# Mutating a minibinder against the UPF0310 protein SAMN05428967_3184

Target sequence: MTRHWIAVASADHVRRGIRGGFMQVCHGKIAPLNRIKAGDHVAYYSPTEILGNKDELQSFTAIGTVKAGDPHIFDMGNGFVPSRRDVDWDEAHAASIRPLLDKLQFTAGRPNWGAQLRFGLLQISAGDFALIEVAMKNKTAP

Starting binder sequence: NRDERRARELIREHREALGRLYKMSVEEAAQNIKEAGLPDTPATRRKRLLQSLIGFLNEWFFDNEIASEDQRILKDYIRKLFQ

Here is the predicted structure of the unmutated complex.
């Protein structure tokens, strides 16, 4: 049974993960990555383009499948040693969450929908993931 | 001292971004206390706030290519403030 996840990071961070074939979540903690198994599906949600900036991108920015292997550390220097998982990232386009808010099970009817995305990693339904995937791979069904 | 002066300079230079990280840290700490079922006390909030803020700072340092020595200086200064 594969699971479906939303991970949270700025778009700039996500682009680095796409180039490097990895994901990090929750400030590089390993425990959330241990919940994810090989073959699970992940989409990144980016509230902002750059962490700490005022912009409100509020978009899904990457989508892919978690590869085999356990979480591993990466020494970024100066005591920051985040844990990573390897991911096979799909070709996709950024898609705003806003048109999806009334359609996604985890946001529909929730005025404070963003609270769940403060955790940095959220498990979602296969149905919700499919809606995100359609939005990221096709603007509209032709 | 010299490190403390440098830390204050970094905070002044990046006041708006660090202010937003602080606000994000407060919100994250509150949510994490609730999710973990921890007692919602000033001590628990302070501890979780520091943990969240250091987490956001590490990511922010990376995104903004902050020099390694400045990263250490600022983190040490912030930890001292929470003692």
């Amino acid at each position: 049974m594969t699971r479906h996840w939303i991970a949270v990071a700025s778009a700039d961070h996500v682009r680095r993960g796409i180039r490097g074939g990895f994901m990090q979540v929750c400030h590089g903690k390993i425990a959330p990555l241990n919940r994810i198994k090989a073959g699970d599906h992940v989409a990144y949600y980016s509230p902002t383009e750059i962490l700490g900036n005022k912009d409100e991108l509020q978009s899904f920015t990457a989508i892919g499948t978690v590869k085999a292997g356990d979480p591993h550390i990466f020494d970024m220097g100066n005591g920051f040693v985040p844990s990573r998982r390897d991911v096979d990232w799909d070709e996709a386009h950024a898609a705003s969450i806003r048109p999806l808010l009334d359609k996604l099970q985890f946001t529909a009817g929730r005025p404070n929908w963003g609270a769940q995305l403060r955790f940095g990693l959220l498990q979602i339904s296969a149905g919700d993931f499919a809606l995100i995937e359609v939005a990221m791979k096709n603007k509209t069904a032709p | 001292n010299r490190d403390e002066r440098r830390a204050r300079e970094l905070i002044r230079e990046h006041r708006e971004a660090l202010g937003r990280l602080y606000k994000m840290s407060v919100e994250e700490a509150a949510q994490n206390i609730k999710e973990a079922g921890l007692p919602d006390t000033p001590a628990t909030r302070r501890k979780r706030l520091l943990q969240s803020l250091i987490g956001f700072l590490n990511e922010w340092f990376f995104d903004n290519e902050i020099a390694s020595e400045d990263q250490r200086i600022l983190k040490d200064y912030i930890r001292k403030l929470f003692q």

The target was the UPF0310 protein SAMN05428967_3184 from Pseudomonadota, or possibly one domain of it. Its binding site combined helical Asp12, His13 and Arg16 with loop residues including Ser10, His27, Ile50 to Lys54, Met76, Asn78, Phe80, Arg118 and Phe119.

The binder had 83 residues and met this site with three helices. Helix 1 lay against the target's Leu51 loop, His27 and Phe119. Helix 2 reached His27, Leu51, Arg16, Met76 and Phe80, while helix 3 touched Asn78.

All structures and binding outcomes here were computed rather than measured. Each mutant was made from the running best and compared with it.

## F62V

F62V raised the predicted affinity and became the running best. In helix 2, binder Phe62 had rested against target Arg16 and Met76. Valine kept both contacts and added target His13. Binder Glu59 and Asp63 also gained hydrogen bonds to His13, although the Asp63 backbone lost its bond to Arg16. The smaller hydrophobic side chain may have let helix 2 settle closer to the target.

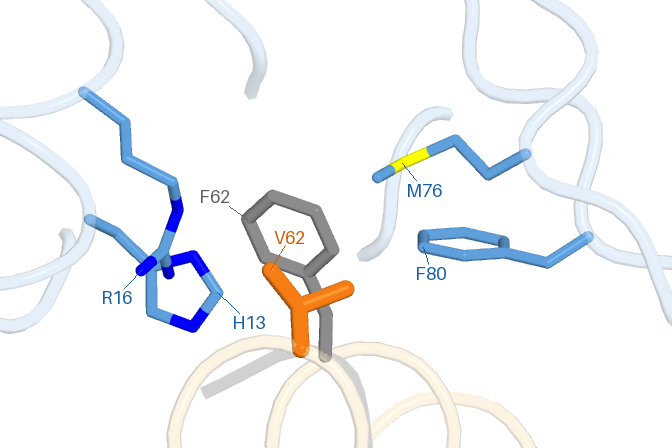
F62V with the old side chain in gray, the new one in orange, and target His13, Arg16, Met76 and Phe80 in blue. The close-ups each come from a single predicted structure, whose polar contacts are dashed; some don't hold up in repeat predictions, and the text doesn't count them.

## G55Y

The interface after G55Y was predicted to be far less stable. Binder Gly55, in helix 2, had only grazed target His27. The mutant could not be placed reliably on the target, so its contacts were unknown. Glycine has no side chain, and there may have been no room for an aromatic ring.

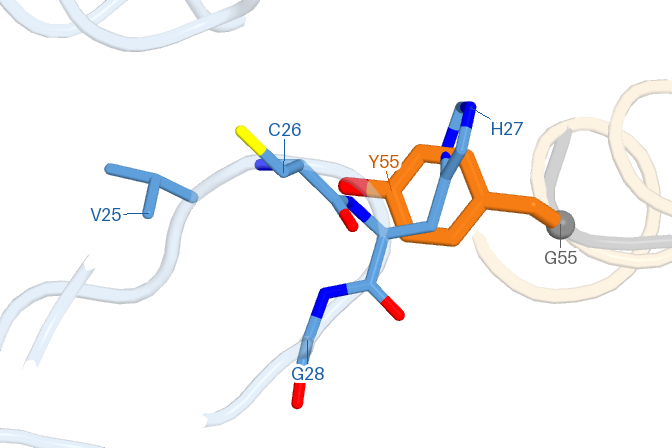
G55Y overlaid on the earlier design's pose, with target Val25, Cys26, His27 and Gly28.

## W60F

The W60F mutant had lower predicted affinity than the running best. Binder Trp60, in helix 2, had packed against target Leu51, which phenylalanine scarcely reached. A new contact between binder Met24 and target Phe119 did not make up the difference. The larger indole ring probably covered the hydrophobic leucine better.

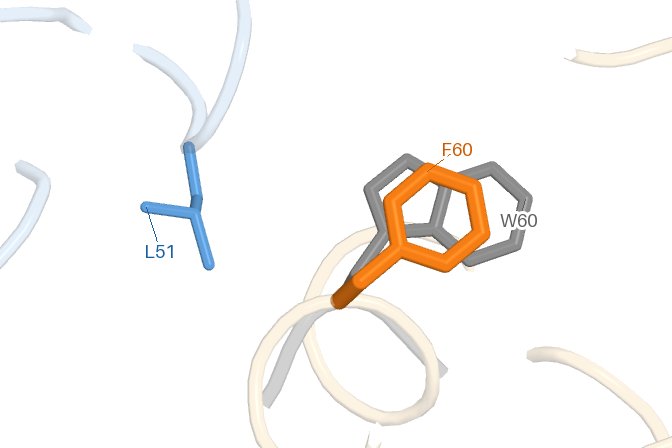
W60F beside target Leu51.

## D63N

D63N was predicted to favor complex formation and was carried forward with F62V. In helix 2, binder Asp63 had formed a salt bridge with target Arg16 and hydrogen bonds to His13 and the Leu51 backbone, but it sat near the negative charge of target Asp12.

Asparagine gave up the salt bridge and the Leu51 bond, and hydrogen-bonded to Asp12, His13 and Arg16. Binder Glu59 also gained contact with target Phe80. An amide can both donate and accept hydrogen bonds, which plausibly suited these mixed charges better than a carboxylate on so short a side chain.

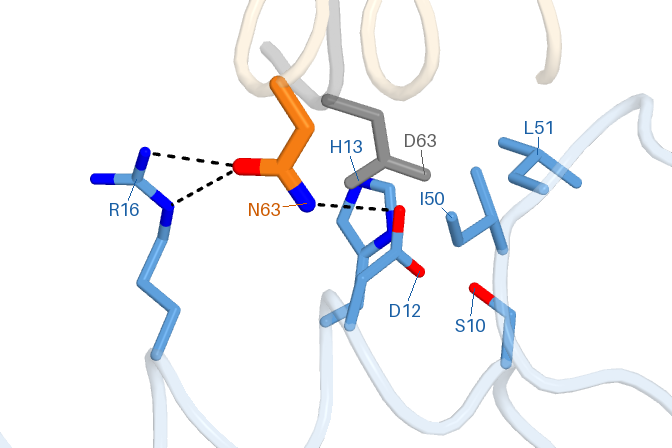
D63N among target Ser10, Asp12, His13, Arg16, Ile50 and Leu51.

## N58F

N58F amounted to a large downgrade in predicted binding. Binder Asn58, in helix 2, had lain against target Phe80, and no dependable binding geometry emerged for the mutant. Aromatic rings can pair favorably, but only with suitable space and orientation. The new ring may simply have been too bulky here.

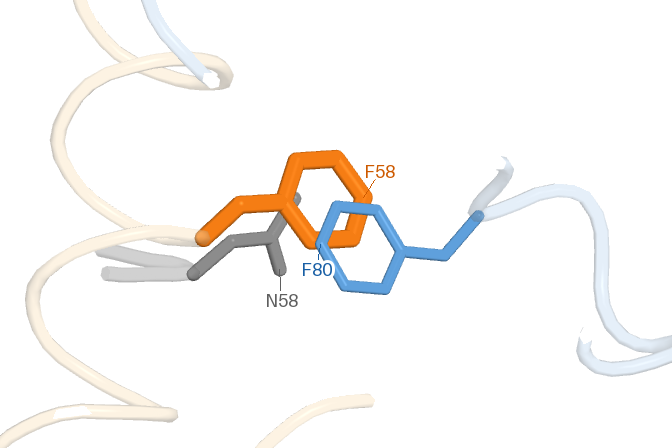
N58F beside target Phe80.

## N63E

Against the running best, N63E was predicted to give a better binder, so glutamate was carried forward alongside Val62. The hydrogen bonds from binder Asn63 to target Asp12, His13 and Arg16 disappeared. Glu63 instead bonded to target Ser10 and the Leu51 backbone, and packed against Asp12 and Leu51. Binder Glu59 lost its backbone bond to target His13 and its contact with Phe80.

The gain came even though a negative charge had returned near Asp12, so charge alone could not explain this position. Glutamate is one methylene longer than aspartate, and the extra reach probably allowed contacts that outweighed the repulsion.

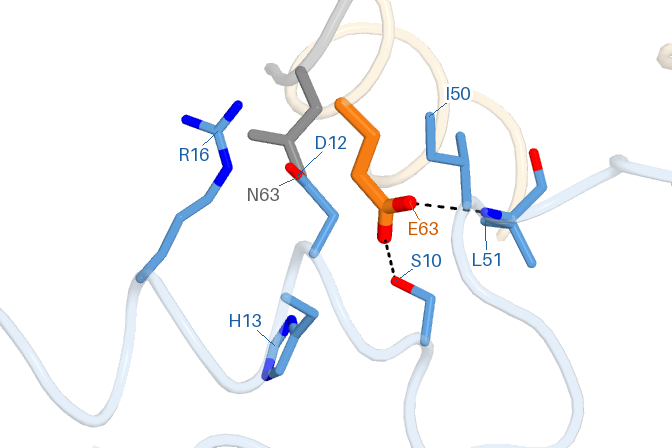
N63E among target Ser10, Asp12, His13, Arg16, Ile50 and Leu51.

## R20M

R20M sharply lowered the predicted affinity. In helix 1, binder Arg20 had stretched along target Gly52, Asn53 and Lys54 and hydrogen-bonded to the Gly52 backbone. The mutant's placement was too uncertain to show new contacts. Methionine is long but lacks a strongly polar tip, so it may have failed to hold this polar loop.

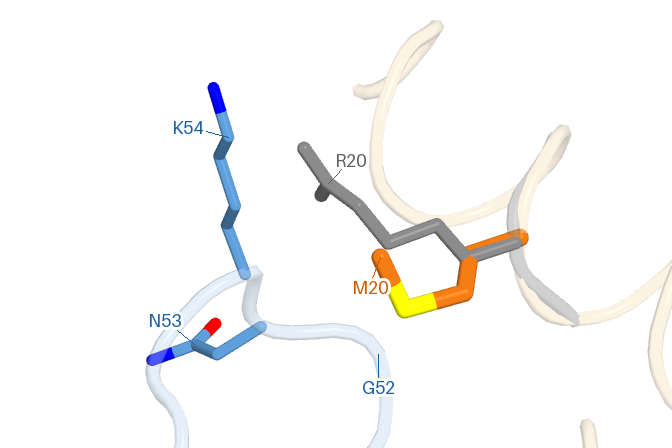
R20M overlaid on the earlier design's pose, with target Gly52, Asn53 and Lys54.

## R20D

The modelled interface after R20D was plausibly less stable. Binder Asp20 formed a salt bridge with target Lys54, but lost arginine's bond to Gly52 and its packing along the loop. The charge pair seemed to compensate only in part, and Arg20 stayed.

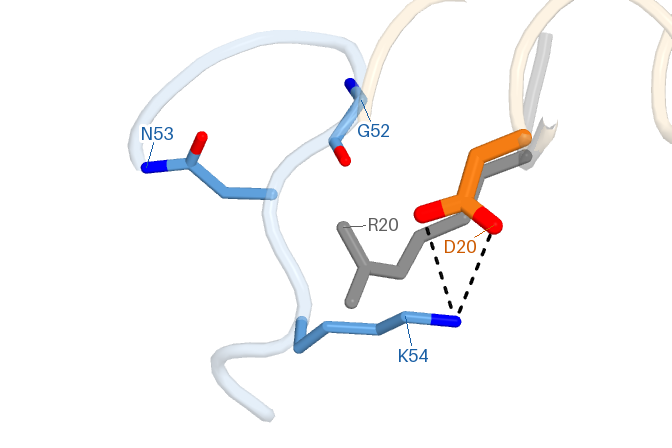
R20D beside target Gly52, Asn53 and Lys54.

## L21I

The L21I mutant had a predicted affinity similar to that of the running best and was not kept. Binder Leu21, in helix 1, had contacted target Leu51, whereas isoleucine only brushed Gly52. The loss may have mattered little because other binder residues, including Met24, Phe56 and Trp60, also covered Leu51.

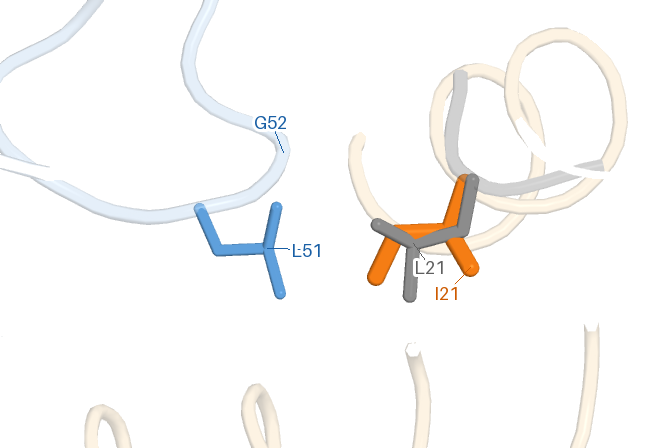
L21I beside target Leu51 and Gly52.

## V62A

V62A was predicted to strongly disfavor complex formation. In the running best, binder Val62 nestled against target Arg16, Met76 and Phe80, and its backbone hydrogen-bonded to Arg16. Alanine kept only faint contact with Arg16 and Met76. Binder Glu59 gained a bond to the target's His27 backbone, but a lone methyl group at position 62 probably left the patch underfilled.

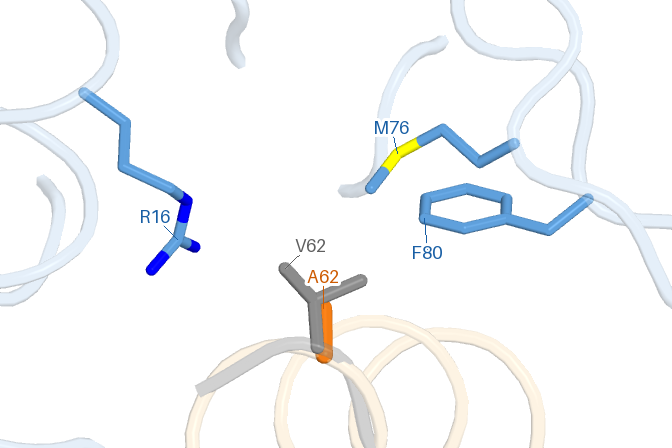
V62A beside target Arg16, Met76 and Phe80.

## E28Q

E28Q was a major downgrade to computed binding. In helix 1, binder Glu28 had both hydrogen-bonded to target His27 and packed against it. Glutamine retained only the hydrogen bond. In helix 3, binder Gln71 lost its hold on target Asn78, and Ser68 traded its hydrogen bond to Asn78 for simple packing.

The carboxylate may have been a better partner for His27 than a neutral amide, and the distant changes suggested that the binder had shifted.

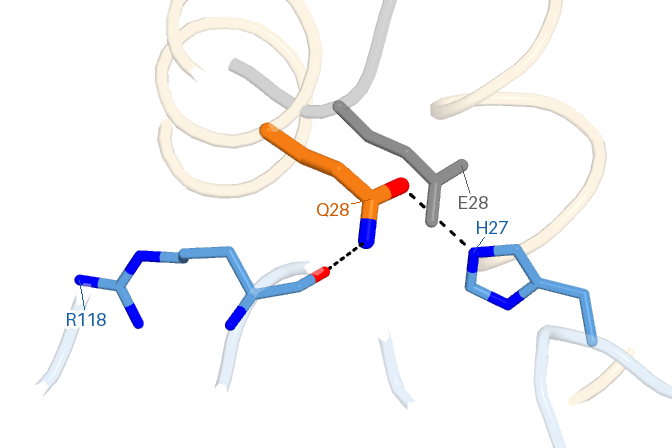
E28Q beside target His27 and Arg118.

## V62Q

Against the running best, V62Q was predicted to leave a poorer binder. Binder Gln62 preserved the backbone bond to target Arg16 and the contact with Met76, but no longer packed against Arg16 or Phe80. Binder Gln71 also lost its packing with target Asn78. A flexible, polar side chain apparently fitted this largely hydrophobic patch less well than valine.

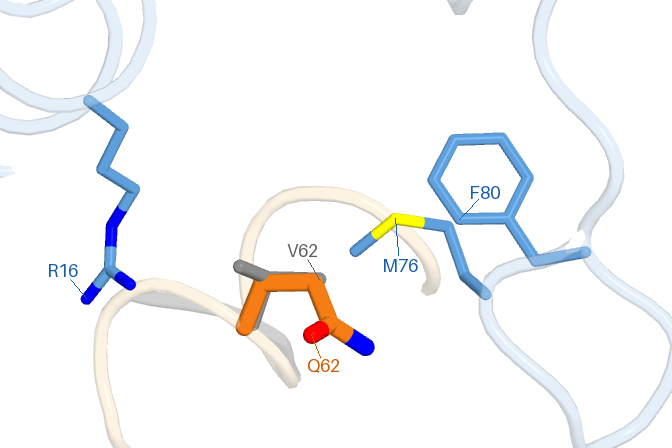
V62Q beside target Arg16, Met76 and Phe80.

## N58S

N58S lowered the predicted affinity. Like asparagine, binder Ser58 lay against target Phe80, and binder Glu59 even gained contact with Phe80 and a hydrogen bond to the target's His27 backbone. The contacts did not explain this result.

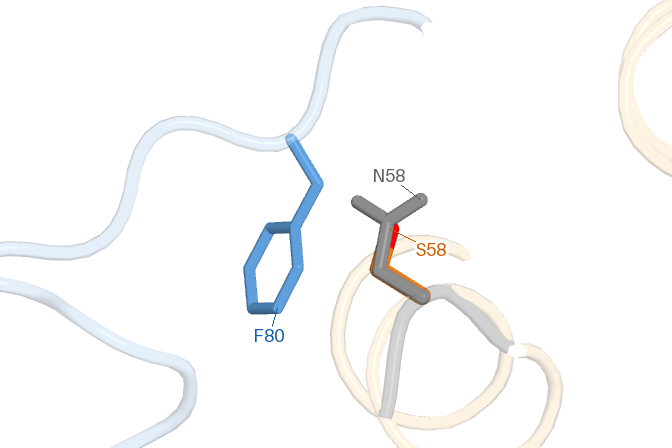
N58S beside target Phe80.

## E28T

After E28T, the interface was expected to be much less stable. The mutant had no trustworthy placement on the target, so its contacts could not be compared. Threonine is short and uncharged and may have been unable to engage target His27 as binder Glu28 had. Its branching near the backbone also tends to suit helices poorly.

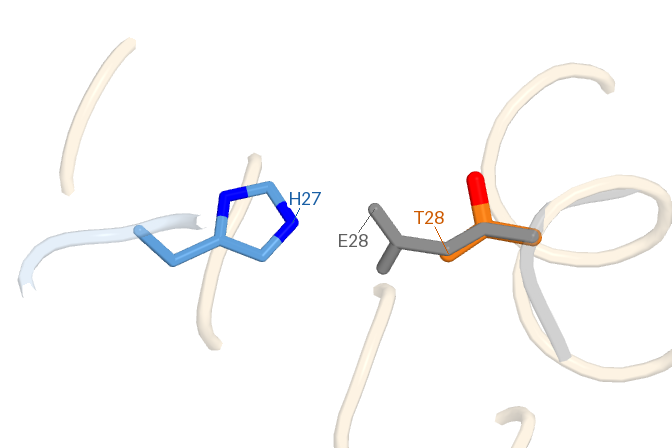
E28T overlaid on the earlier design's pose, with target His27.

## E65T

The E65T mutant roughly matched the running best in predicted affinity and was not carried forward. Binder Glu65, in a loop, had only skimmed target Arg16, and threonine made no lasting target contact. Binder Glu59 gained a bond to the target's His27 backbone without evident benefit. Position 65 appeared to be peripheral.

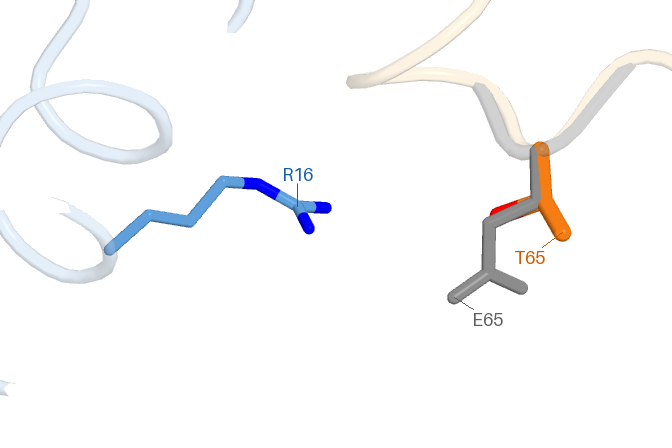
E65T with target Arg16.

## E28M

E28M was predicted to disfavor complex formation. Binder Met28 packed against target His27 and Phe119 but lost glutamate's hydrogen bond to His27. The added hydrophobic contact may explain why methionine cost less than glutamine or threonine had.

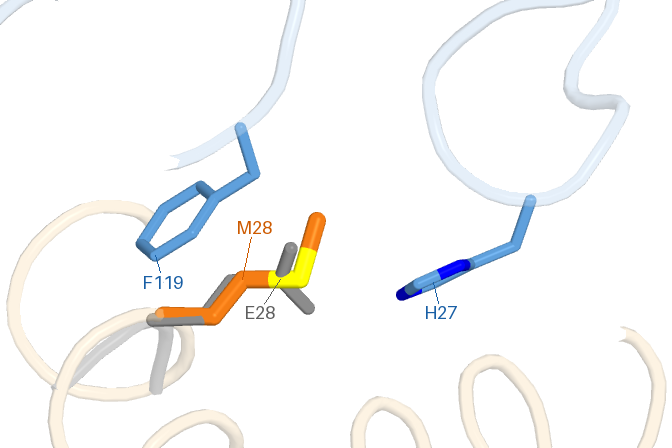
E28M beside target His27 and Phe119.

## V62N

V62N was a steep downgrade in predicted binding. Binder Asn62 kept the backbone bond to target Arg16 and still touched Met76, but lost valine's packing against Arg16 and Phe80. Polarity again seemed unsuitable. Glutamine had made the same contacts at a smaller cost, perhaps because it offers more nonpolar surface and fits helices better.

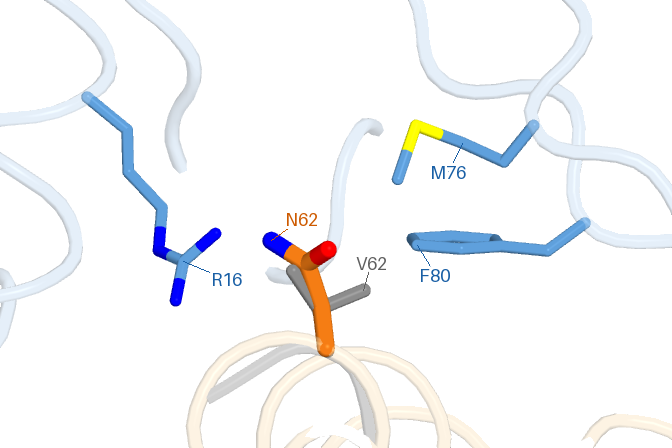
V62N beside target Arg16, Met76 and Phe80.

## E28N

Against the running best, E28N was predicted to give a far poorer binder. Binder Asn28 lost the hydrogen bond to target His27 and made only glancing contact with His27 and Phe119. A new bond from binder Glu59 to the His27 backbone did not rescue it. Asparagine presumably suffered from lacking both the reach and the charge of glutamate.

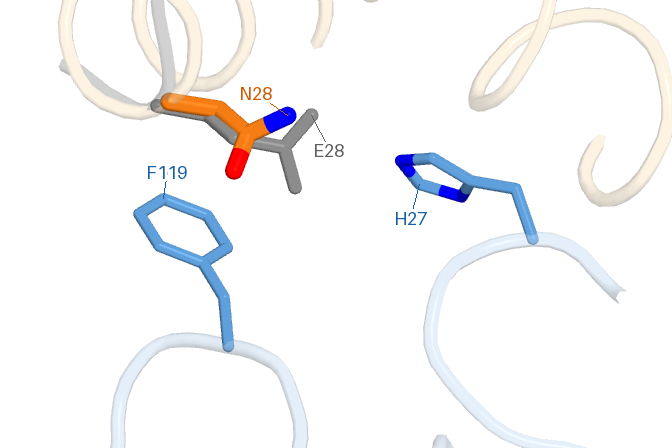
E28N beside target His27 and Phe119.

## The final design

The overall best design carried F62V and D63E, the latter reached by way of asparagine. Its predicted binding was far better than that of the starting design, and its interface was modelled with confidence.

Final binder sequence: NRDERRARELIREHREALGRLYKMSVEEAAQNIKEAGLPDTPATRRKRLLQSLIGFLNEWFVENEIASEDQRILKDYIRKLFQ

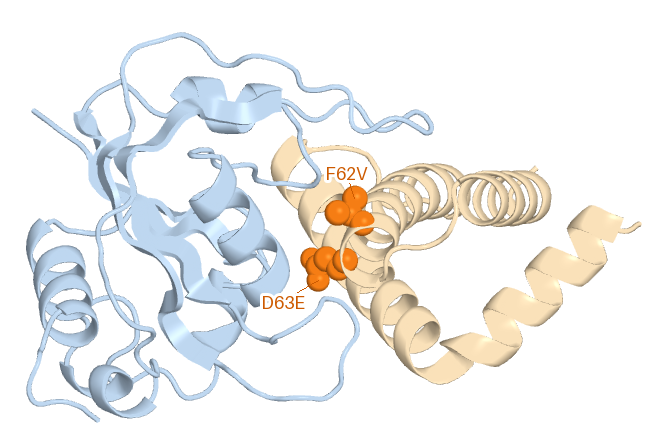
The whole final complex, with the target in pale blue, the binder in pale orange, and the side chains changed by F62V and D63E as orange spheres.

## What this target wants from a binder

In helix 2, the predictions favored a compact hydrophobic side chain at binder position 62, against target Arg16, Met76 and Phe80. Valine did better than bulky phenylalanine, tiny alanine or either amide. At position 63 they favored glutamate, which reached target Ser10 and Leu51 despite the nearby Asp12. They also preferred binder Trp60 over phenylalanine for covering target Leu51, and Asn58 over phenylalanine or serine beside target Phe80.

In helix 1, the predictions favored a long, hydrogen-bonding Arg20 along the target's Gly52 loop and a charged Glu28 against target His27. Binder Phe56 and Glu59 also met His27, while Ser68, Gln71 and Lys75 in helix 3 bonded to target Asn78, but their preferences went untested. Binder positions 21 and 65 tolerated the mutations tried.

The changes most clearly to avoid, by these predictions, were aromatic bulk at binder positions 55 and 58, methionine at 20, a neutral polar residue at 28, and alanine or asparagine at 62.